# Editing a minibinder against an ASCH domain protein

The starting design is a 71-residue minibinder that sets three helices and their connecting loops against an ASCH domain-containing protein from Candidatus Saccharibacteria. Every structure and every verdict on binding here is computed, not measured.

Target: MTKKHIWRIKRIYFDQLKSGKKTLEIRVGYPQIKKAQKGDIITFENYGFNEFDVKDVRIYQTIAEMLDAEGVEKVLPGLTRGAALHTLQKIYPKDREKLGVYVLELIFRTNHSRPEKYKHA

Starting binder: QPLTREETVRELRREYRRRFGAGGVAAAAFADDDDPEPADAVDPDSPAGKALQEFRLWLAENYYKLYYRNN

Co-folded model of the target and the binder:
């Protein structure tokens, strides 16, 4: 059964996801994060109506391993690997990284699936 | 007059407090920035986690009403 999740995200990353420049969202394995599965829907709070399909969920032991496997461009567009690694390690120090590094591959749903009450004449 | 995203979030948080009160929800869940980590870390089975989920559902259902009403 498809489940819907409501998460928080910083504006810069939301804009990147919505544009498709970023498709890989990185979290750590808190219980709420572990509940997200392929086929689920993510909505980011406080950005109006939005839905992202979870195309896949991949798990790594470290951020460095994840960047080696996934590359940088779809995780943090425009950054070098060193800058991306530094950015993510500031967000997720080792004690949080040990929860597991979760990569959610997200696809923005277009306005086609948007409820009529959000479409204006 | 359209609201910015920040103004919309402030209005939604104020409306939530008016309807549900400030008690029983972890302070980190109502942080002013968009940092996901404090909200992600809340135990979903705790009273705070249940309150956070209720707020998020209310917010998701009501954000567009405030945004479009003011746009």
């Amino acid at each position: 059964m498809t489940k819907k999740h409501i998460w928080r995200i910083k504006r810069i990353y939301f804009d990147q996801l919505k544009s498709g420049k970023k498709t890989l969202e990185i979290r750590v394995g808190y219980p709420q994060i572990k509940k997200a599965q392929k086929g689920d829907i993510i909505t980011f709070e406080n950005y109006g109506f939005n839905e992202f399909d979870v195309k896949d969920v991949r798990i790594y032991q470290t951020i460095a391993e994840m960047l080696d496997a996934e590359g940088v461009e779809k995780v943090l567009p425009g950054l070098t690997r060193g800058a991306a690694l530094h950015t993510l390690q500031k967000i997720y120090p080792k004690d949080r990284e040990k929860l597991g590094v979760y990569v959610l591959e997200l696809i923005f749903r277009t306005n086609h699936s948007r409820p009529e009450k959000y479409k204006h004449a | 007059q359209p609201l910015t995203r920040e103004e919309t979030v402030r209005e939604l948080r104020r409306e939530y407090r008016r309807r549900f009160g400030a008690g029983g929800v972890a302070a980190a869940a109502f942080a002013d920035d968009d940092d996901p980590e404090p909200a992600d870390a809340v135990d979903p089975d705790s009273p705070a986690g249940k309150a956070l989920q209720e707020f998020r559902l209310w917010l998701a259902e009501n954000y567009y009403k405030l945004y479009y009403r003011n746009n």

Binder helix 2 and its flanking loops lie along target R27 and Y30 to I33, with salt bridges from binder E37 to target R96 and binder D40 to target R27. Helix 1 meets target N46 and Y47. Helix 3 runs from target I6 and E45 out to R114 and Y118. Each round edits the binder and is compared with the baseline, the best design so far.

## Round 1: A41F and L52T

A41 in helix 2 rests against target Y30, and L52 in helix 3 grazes target Q32. Predicted binding is greatly reduced, and no reliable pose emerges. Phenylalanine may be too large for the space beside target Y30, though L52T could also contribute.

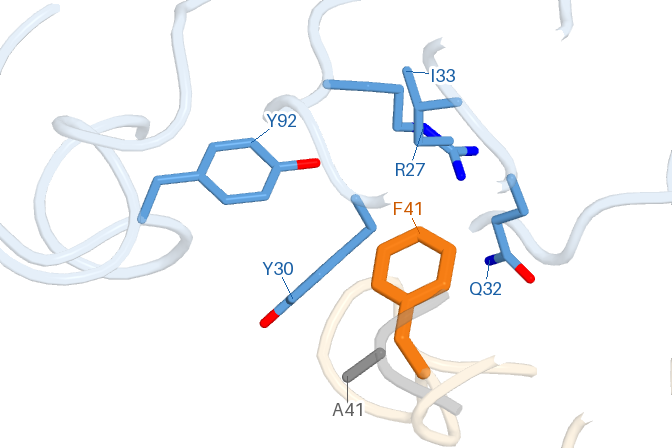
A41F near target Y30, Q32 and I33, with the old side chain gray, the new one orange and target residues blue. Each close-up shows one of several predicted models, with close polar atoms joined by dashes; the description keeps to bonds found in a majority of the models.

## Round 2: P36A and Y64P

Loop residue P36 lies against target R8 and R27, while Y64 in helix 3 touches target Y118. The pair sharply reduces predicted binding and leaves the pose uncertain. Removing a proline may loosen the loop, and adding one may kink the helix.

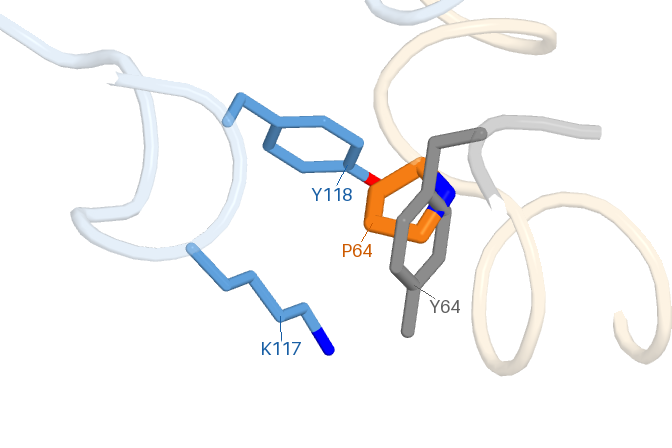
Y64P laid onto the baseline pose, beside target K117 and Y118.

## Round 3: F30A and N62R

Neither loop residue F30 nor N62 in helix 3 holds a steady target contact. Predicted binding is much reduced, with no dependable pose. The contacts do not explain this; F30 might support the binder's own fold.

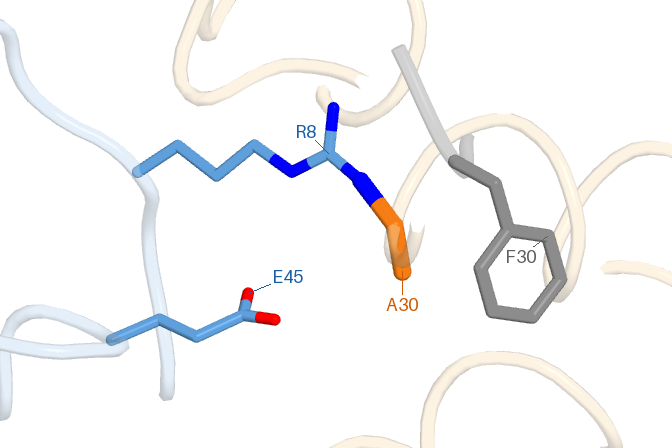
F30A with target R8 and E45.

## Round 4: Y68F

Y68 in helix 3 hydrogen-bonds to target R114 and leans on target Y118. Predicted binding is essentially unchanged. F68 keeps no lasting contact, and binder Y63 loses its packing against target N46, so these interactions appear dispensable. The baseline keeps Y68.

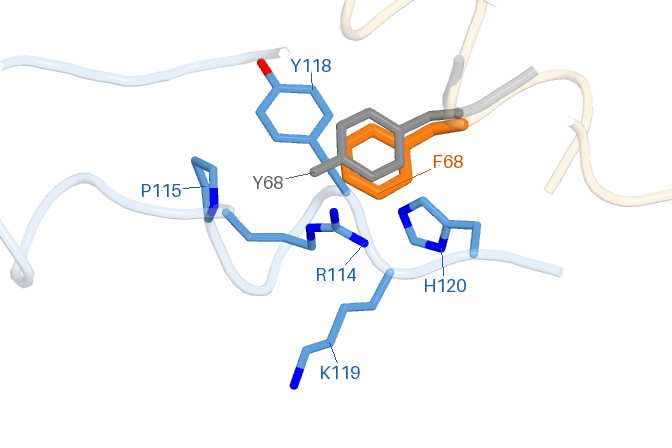
Y68F near target R114, Y118 and H120.

## Round 5: A39L

A39 in helix 2 hydrogen-bonds through its backbone to target Q32. With leucine, predicted binding is strongly reduced and the binder finds no convincing placement. Leucine offers the same backbone groups, so that bond alone cannot explain the loss.

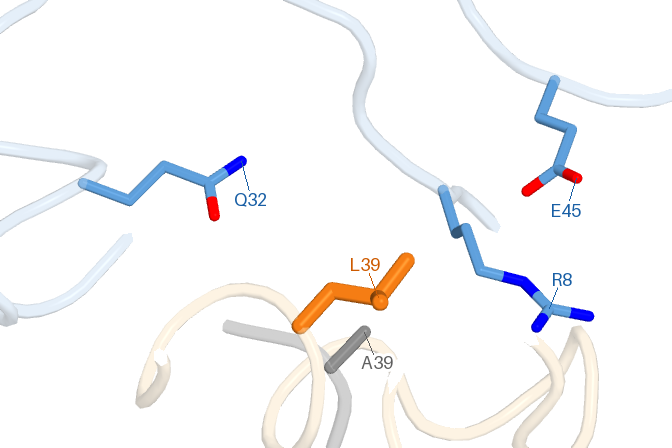
A39L among target R8, Q32 and E45.

## Round 6: E37D and R56I

E37 packs against and hydrogen-bonds to target Y30, and pairs with target R96. R56 in helix 3 bonds to target Q32, E45 and the I6 backbone. A large reduction in predicted binding follows, with no settled pose. Aspartate may reach too short, and isoleucine cannot make arginine's polar bonds.

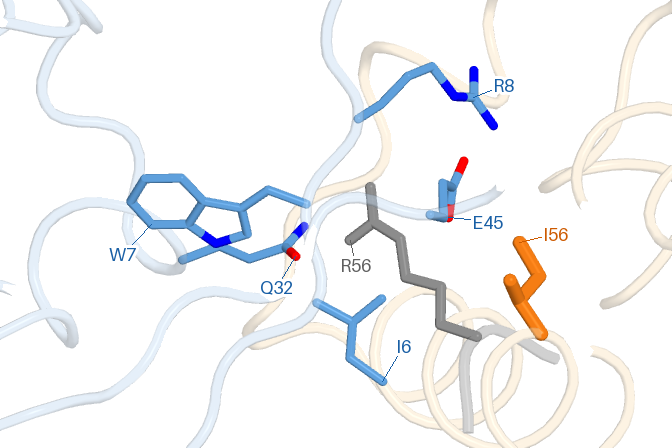
R56I overlaid on the baseline pose, with target I6, Q32 and E45.

## Round 7: R5D and P44Y

R5 in helix 1 hydrogen-bonds to target Y47 and the N46 backbone, but sits near the like charge of target R11. Loop residue P44 touches target P31 and Q32. Predicted binding stays about level, and neither edit is kept.

D5 has no steady partner, and Y44 rests on target Q32. The backbone of binder D33 gains a bond to target R8, while binder A39, D40 and V42 lose theirs to target Q32. Relief from repulsion may help offset the lost bonds.

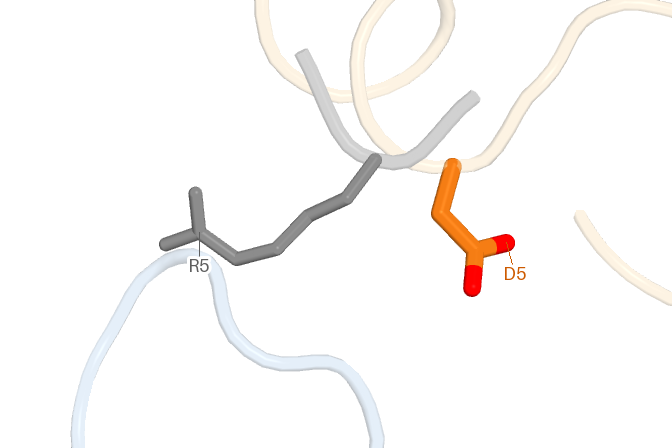
R5D with the old binder laid onto the new pose and no target residue near enough to draw.

## Round 8: L12E and Y68H

L12 in helix 1 has no stable target contact; Y68 meets target R114 and Y118. Predicted binding is heavily reduced and the pose is unresolved. Since Y68F shed those contacts harmlessly, a new charge disturbing the fold at position 12 is plausible, though untested alone.

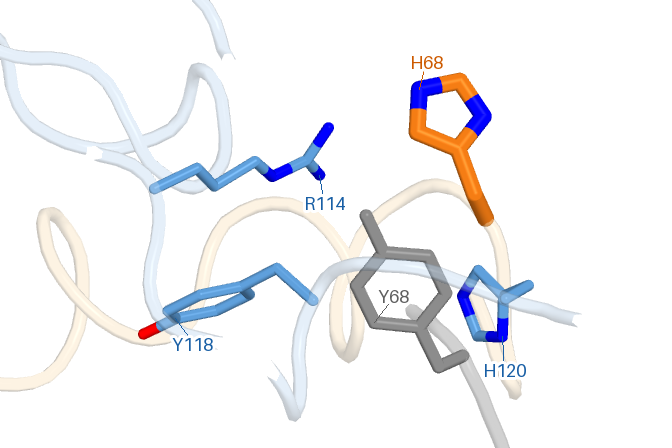
Y68H placed on the baseline pose, near target R114, Y118 and H120.

## Round 9: D34F and E37Y

Loop residue D34 lies against target K10, and E37 engages target Y30 and R96. These edits greatly reduce predicted binding, leaving no trustworthy pose. Trading two acids for aromatic rings probably suits this positively charged surface poorly.

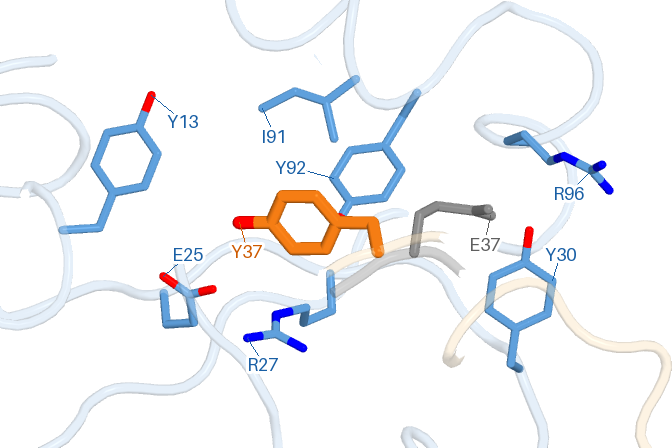
E37Y among target R27, Y30, Y92 and R96.

## Round 10: R5T and P36D

R5 bonds to target N46 and Y47, and P36 sits against target R8 and R27. Predicted binding is reduced, without a clear pose. Although aspartate complements arginine in charge, proline's shape and stiffness may matter more here.

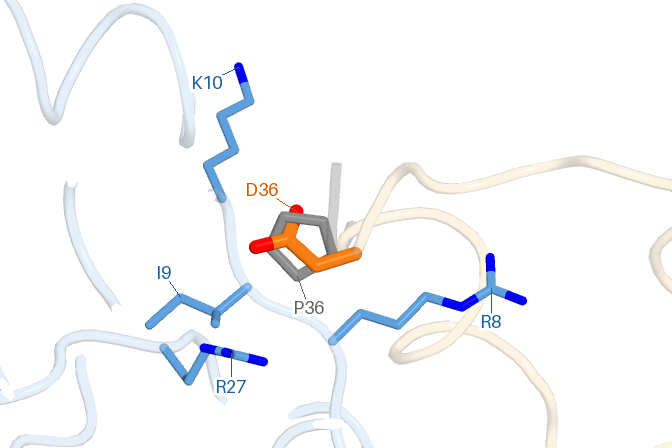
P36D beside target R8, K10 and R27.

## Round 11: A39T

The backbone of A39 bonds to target Q32. Threonine brings a steep reduction in predicted binding and an uncertain pose. Its branching near the backbone is unfavorable in helices and may unsettle helix 2.

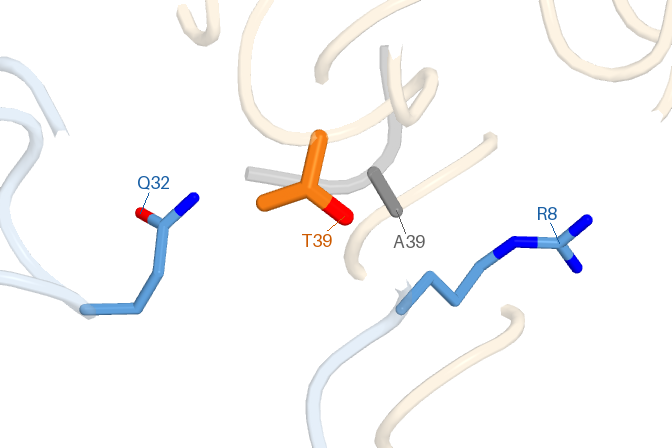
A39T with target R8 and Q32.

## Round 12: Y64D

Y64 in helix 3 rests against target Y118. Predicted binding is improved, and Y64D enters the baseline. D64 still touches target Y118 and adds a hydrogen bond to the target F49 backbone. A short carboxylate is a good acceptor for a backbone amide, which may explain the gain.

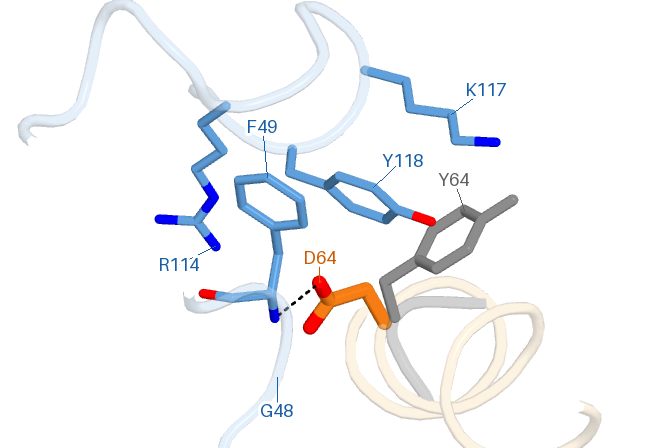
Y64D near target F49, R114, K117 and Y118.

## Round 13: P36E and E37A

P36 contacts target R8 and R27; E37 holds target Y30 and R96. Against the new baseline, predicted binding is greatly reduced, and no firm pose forms. Shifting the acid one position apparently cannot replace the proline's packing and the original glutamate's bonds.

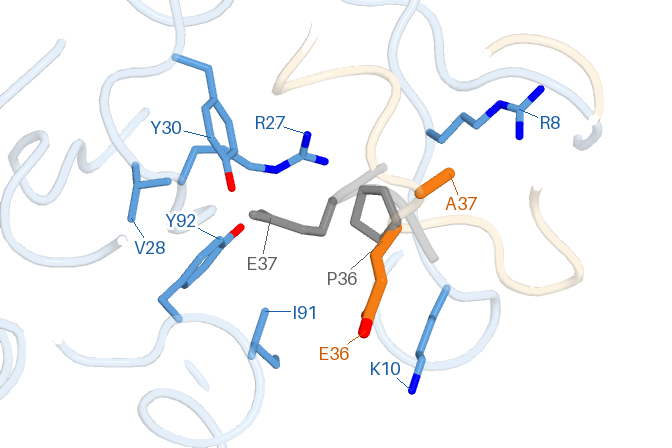
P36E and E37A with target R8, R27 and Y30.

## Round 14: P44L and Y63K

P44 touches target P31 and Q32, while Y63 in helix 3 covers target N46, Y47 and G48. The result is much reduced predicted binding and a doubtful placement. Lysine lacks the ring's broad face, and leucine may slacken the loop; either could be responsible.

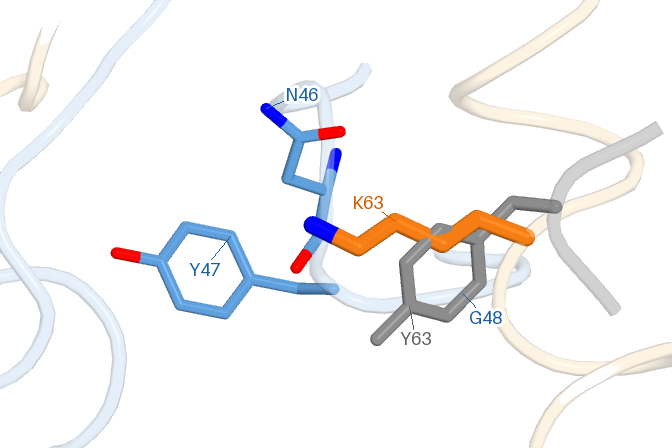
Y63K laid onto the baseline pose, against target N46, Y47 and G48.

## Round 15: R5E and A39L

R5 contacts target N46 and Y47 close to positively charged target R11, and A39 bonds through its backbone to target Q32. Together the edits improve predicted binding, and both are carried forward.

E5 forms a salt bridge with target R11, turning repulsion into attraction. L39 keeps the backbone bond and adds packing against target R8. A39L alone was strongly unfavorable in round 5, so its effect seems to depend on context, perhaps E5 or D64. Neither edit can be credited separately.

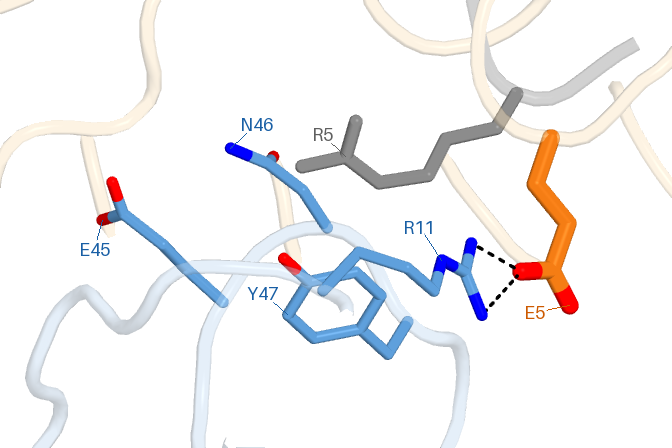
R5E near target R11, N46 and Y47.

## Round 16: V42L and L52T

Loop residue V42 makes a backbone hydrogen bond to target Q32, which L52 only brushes. Predicted binding is sharply reduced, with no reliable pose. L52T also featured in round 1, so it may weaken the binder's hydrophobic packing, but neither round isolates it.

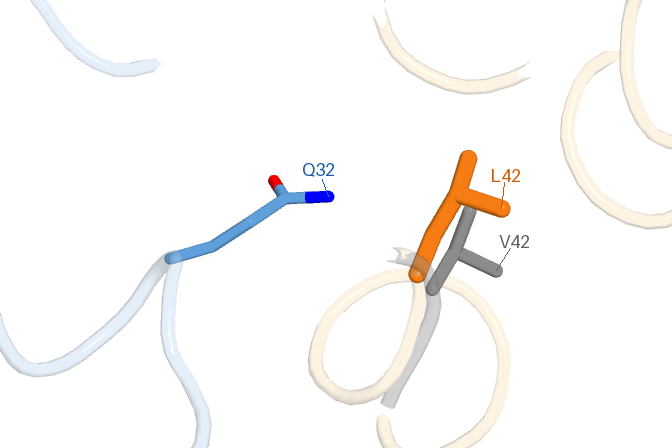
V42L beside target Q32.

## Round 17: R56V

R56 lies against target I6, hydrogen-bonds to its backbone and to target Q32, and pairs with target E45. Valine greatly reduces predicted binding, and the pose becomes uncertain. Like isoleucine in round 6, it lacks the reach and charge that probably tie these target segments to helix 3.

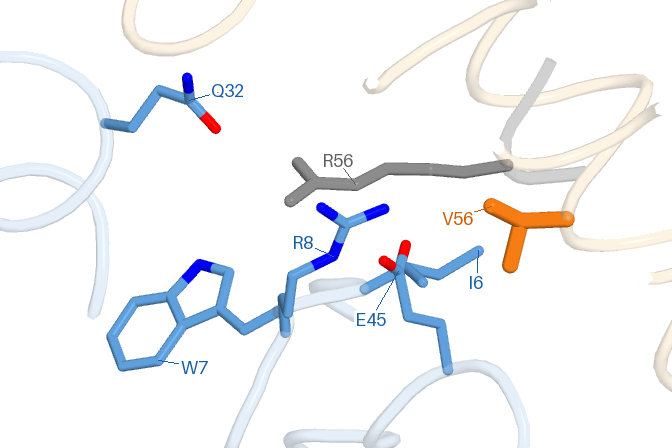
R56V overlaid on the baseline pose, with target I6, Q32 and E45.

## Round 18: D33S and D34Q

In the loop before helix 2, D33 has no steady target contact and D34 touches target K10. Predicted binding is greatly improved, and both edits join the baseline.

The S33 backbone hydrogen-bonds to target R8. Q34 stays against target K10 and bonds to the target R11 backbone. Removing two charges from an acid-rich loop may let it settle into these bonds, even beside basic residues. Each edit's share is unknown.

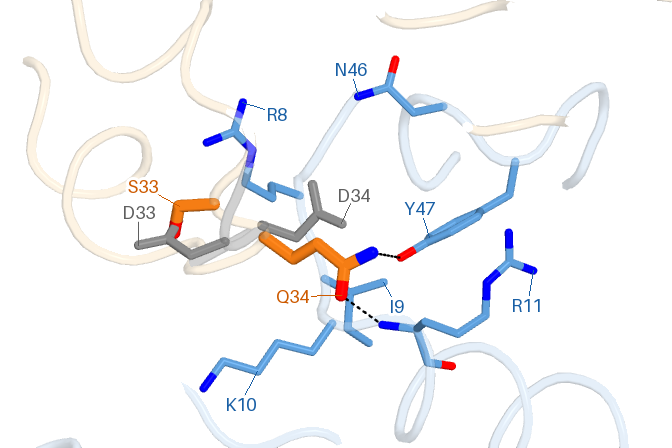
D33S and D34Q along target R8, K10 and R11.

## Round 19: D40N and V42H

D40 pairs with target R27 and nestles against target Y30 and I33; the V42 backbone bonds to target Q32. Predicted binding is strongly reduced, with no convincing pose. Neutral asparagine cannot keep the salt bridge, a likely cost, though histidine may also fit poorly.

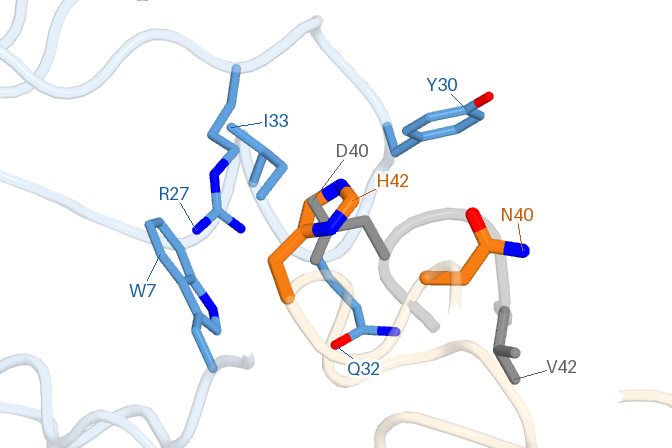
D40N and V42H placed on the baseline pose, with target R27, Y30, Q32 and I33.

## The final design and what the target favors

The best design carries R5E, D33S, D34Q, A39L and Y64D. Its predicted binding is greatly improved over the start, and its interface is modelled with confidence.

Final binder: QPLTEEETVRELRREYRRRFGAGGVAAAAFADSQDPEPLDAVDPDSPAGKALQEFRLWLAENYDKLYYRNN

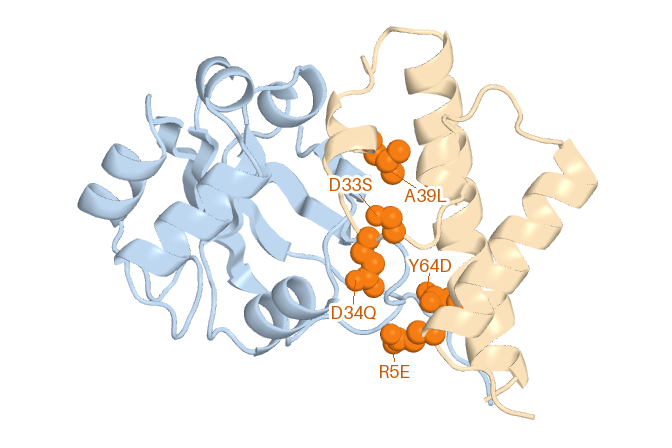
The whole final complex, with the target pale blue, the binder pale orange and side chains that differ from the start as orange spheres.

The predictions favor acids placed where they can pair directly: binder E5 with target R11, binder E37 with target R96, binder D40 with target R27, and binder D45 with target K35. At binder positions 33 and 34, they prefer a neutral polar pair that hydrogen-bonds along target R8 to R11. Position 56 calls for arginine, which spans target I6, Q32 and E45.

Around these, the favored design keeps rigid P36 and P44, small A41 against target Y30, and aromatic Y63 over target N46 to G48, although the evidence for each comes from paired edits. The backbones of binder L39 and V42 hold target Q32, with leucine at 39 favored only alongside other edits. Aspartate is preferred to tyrosine at 64, though it shows no steady contact in the final model.

The predictions argue against short hydrophobic residues at 56, threonine at 39, and combinations that disturb E37 or D40 or put proline in helix 3. They also suggest caution with binder L12, F30 and L52, which have little target contact but may support the fold.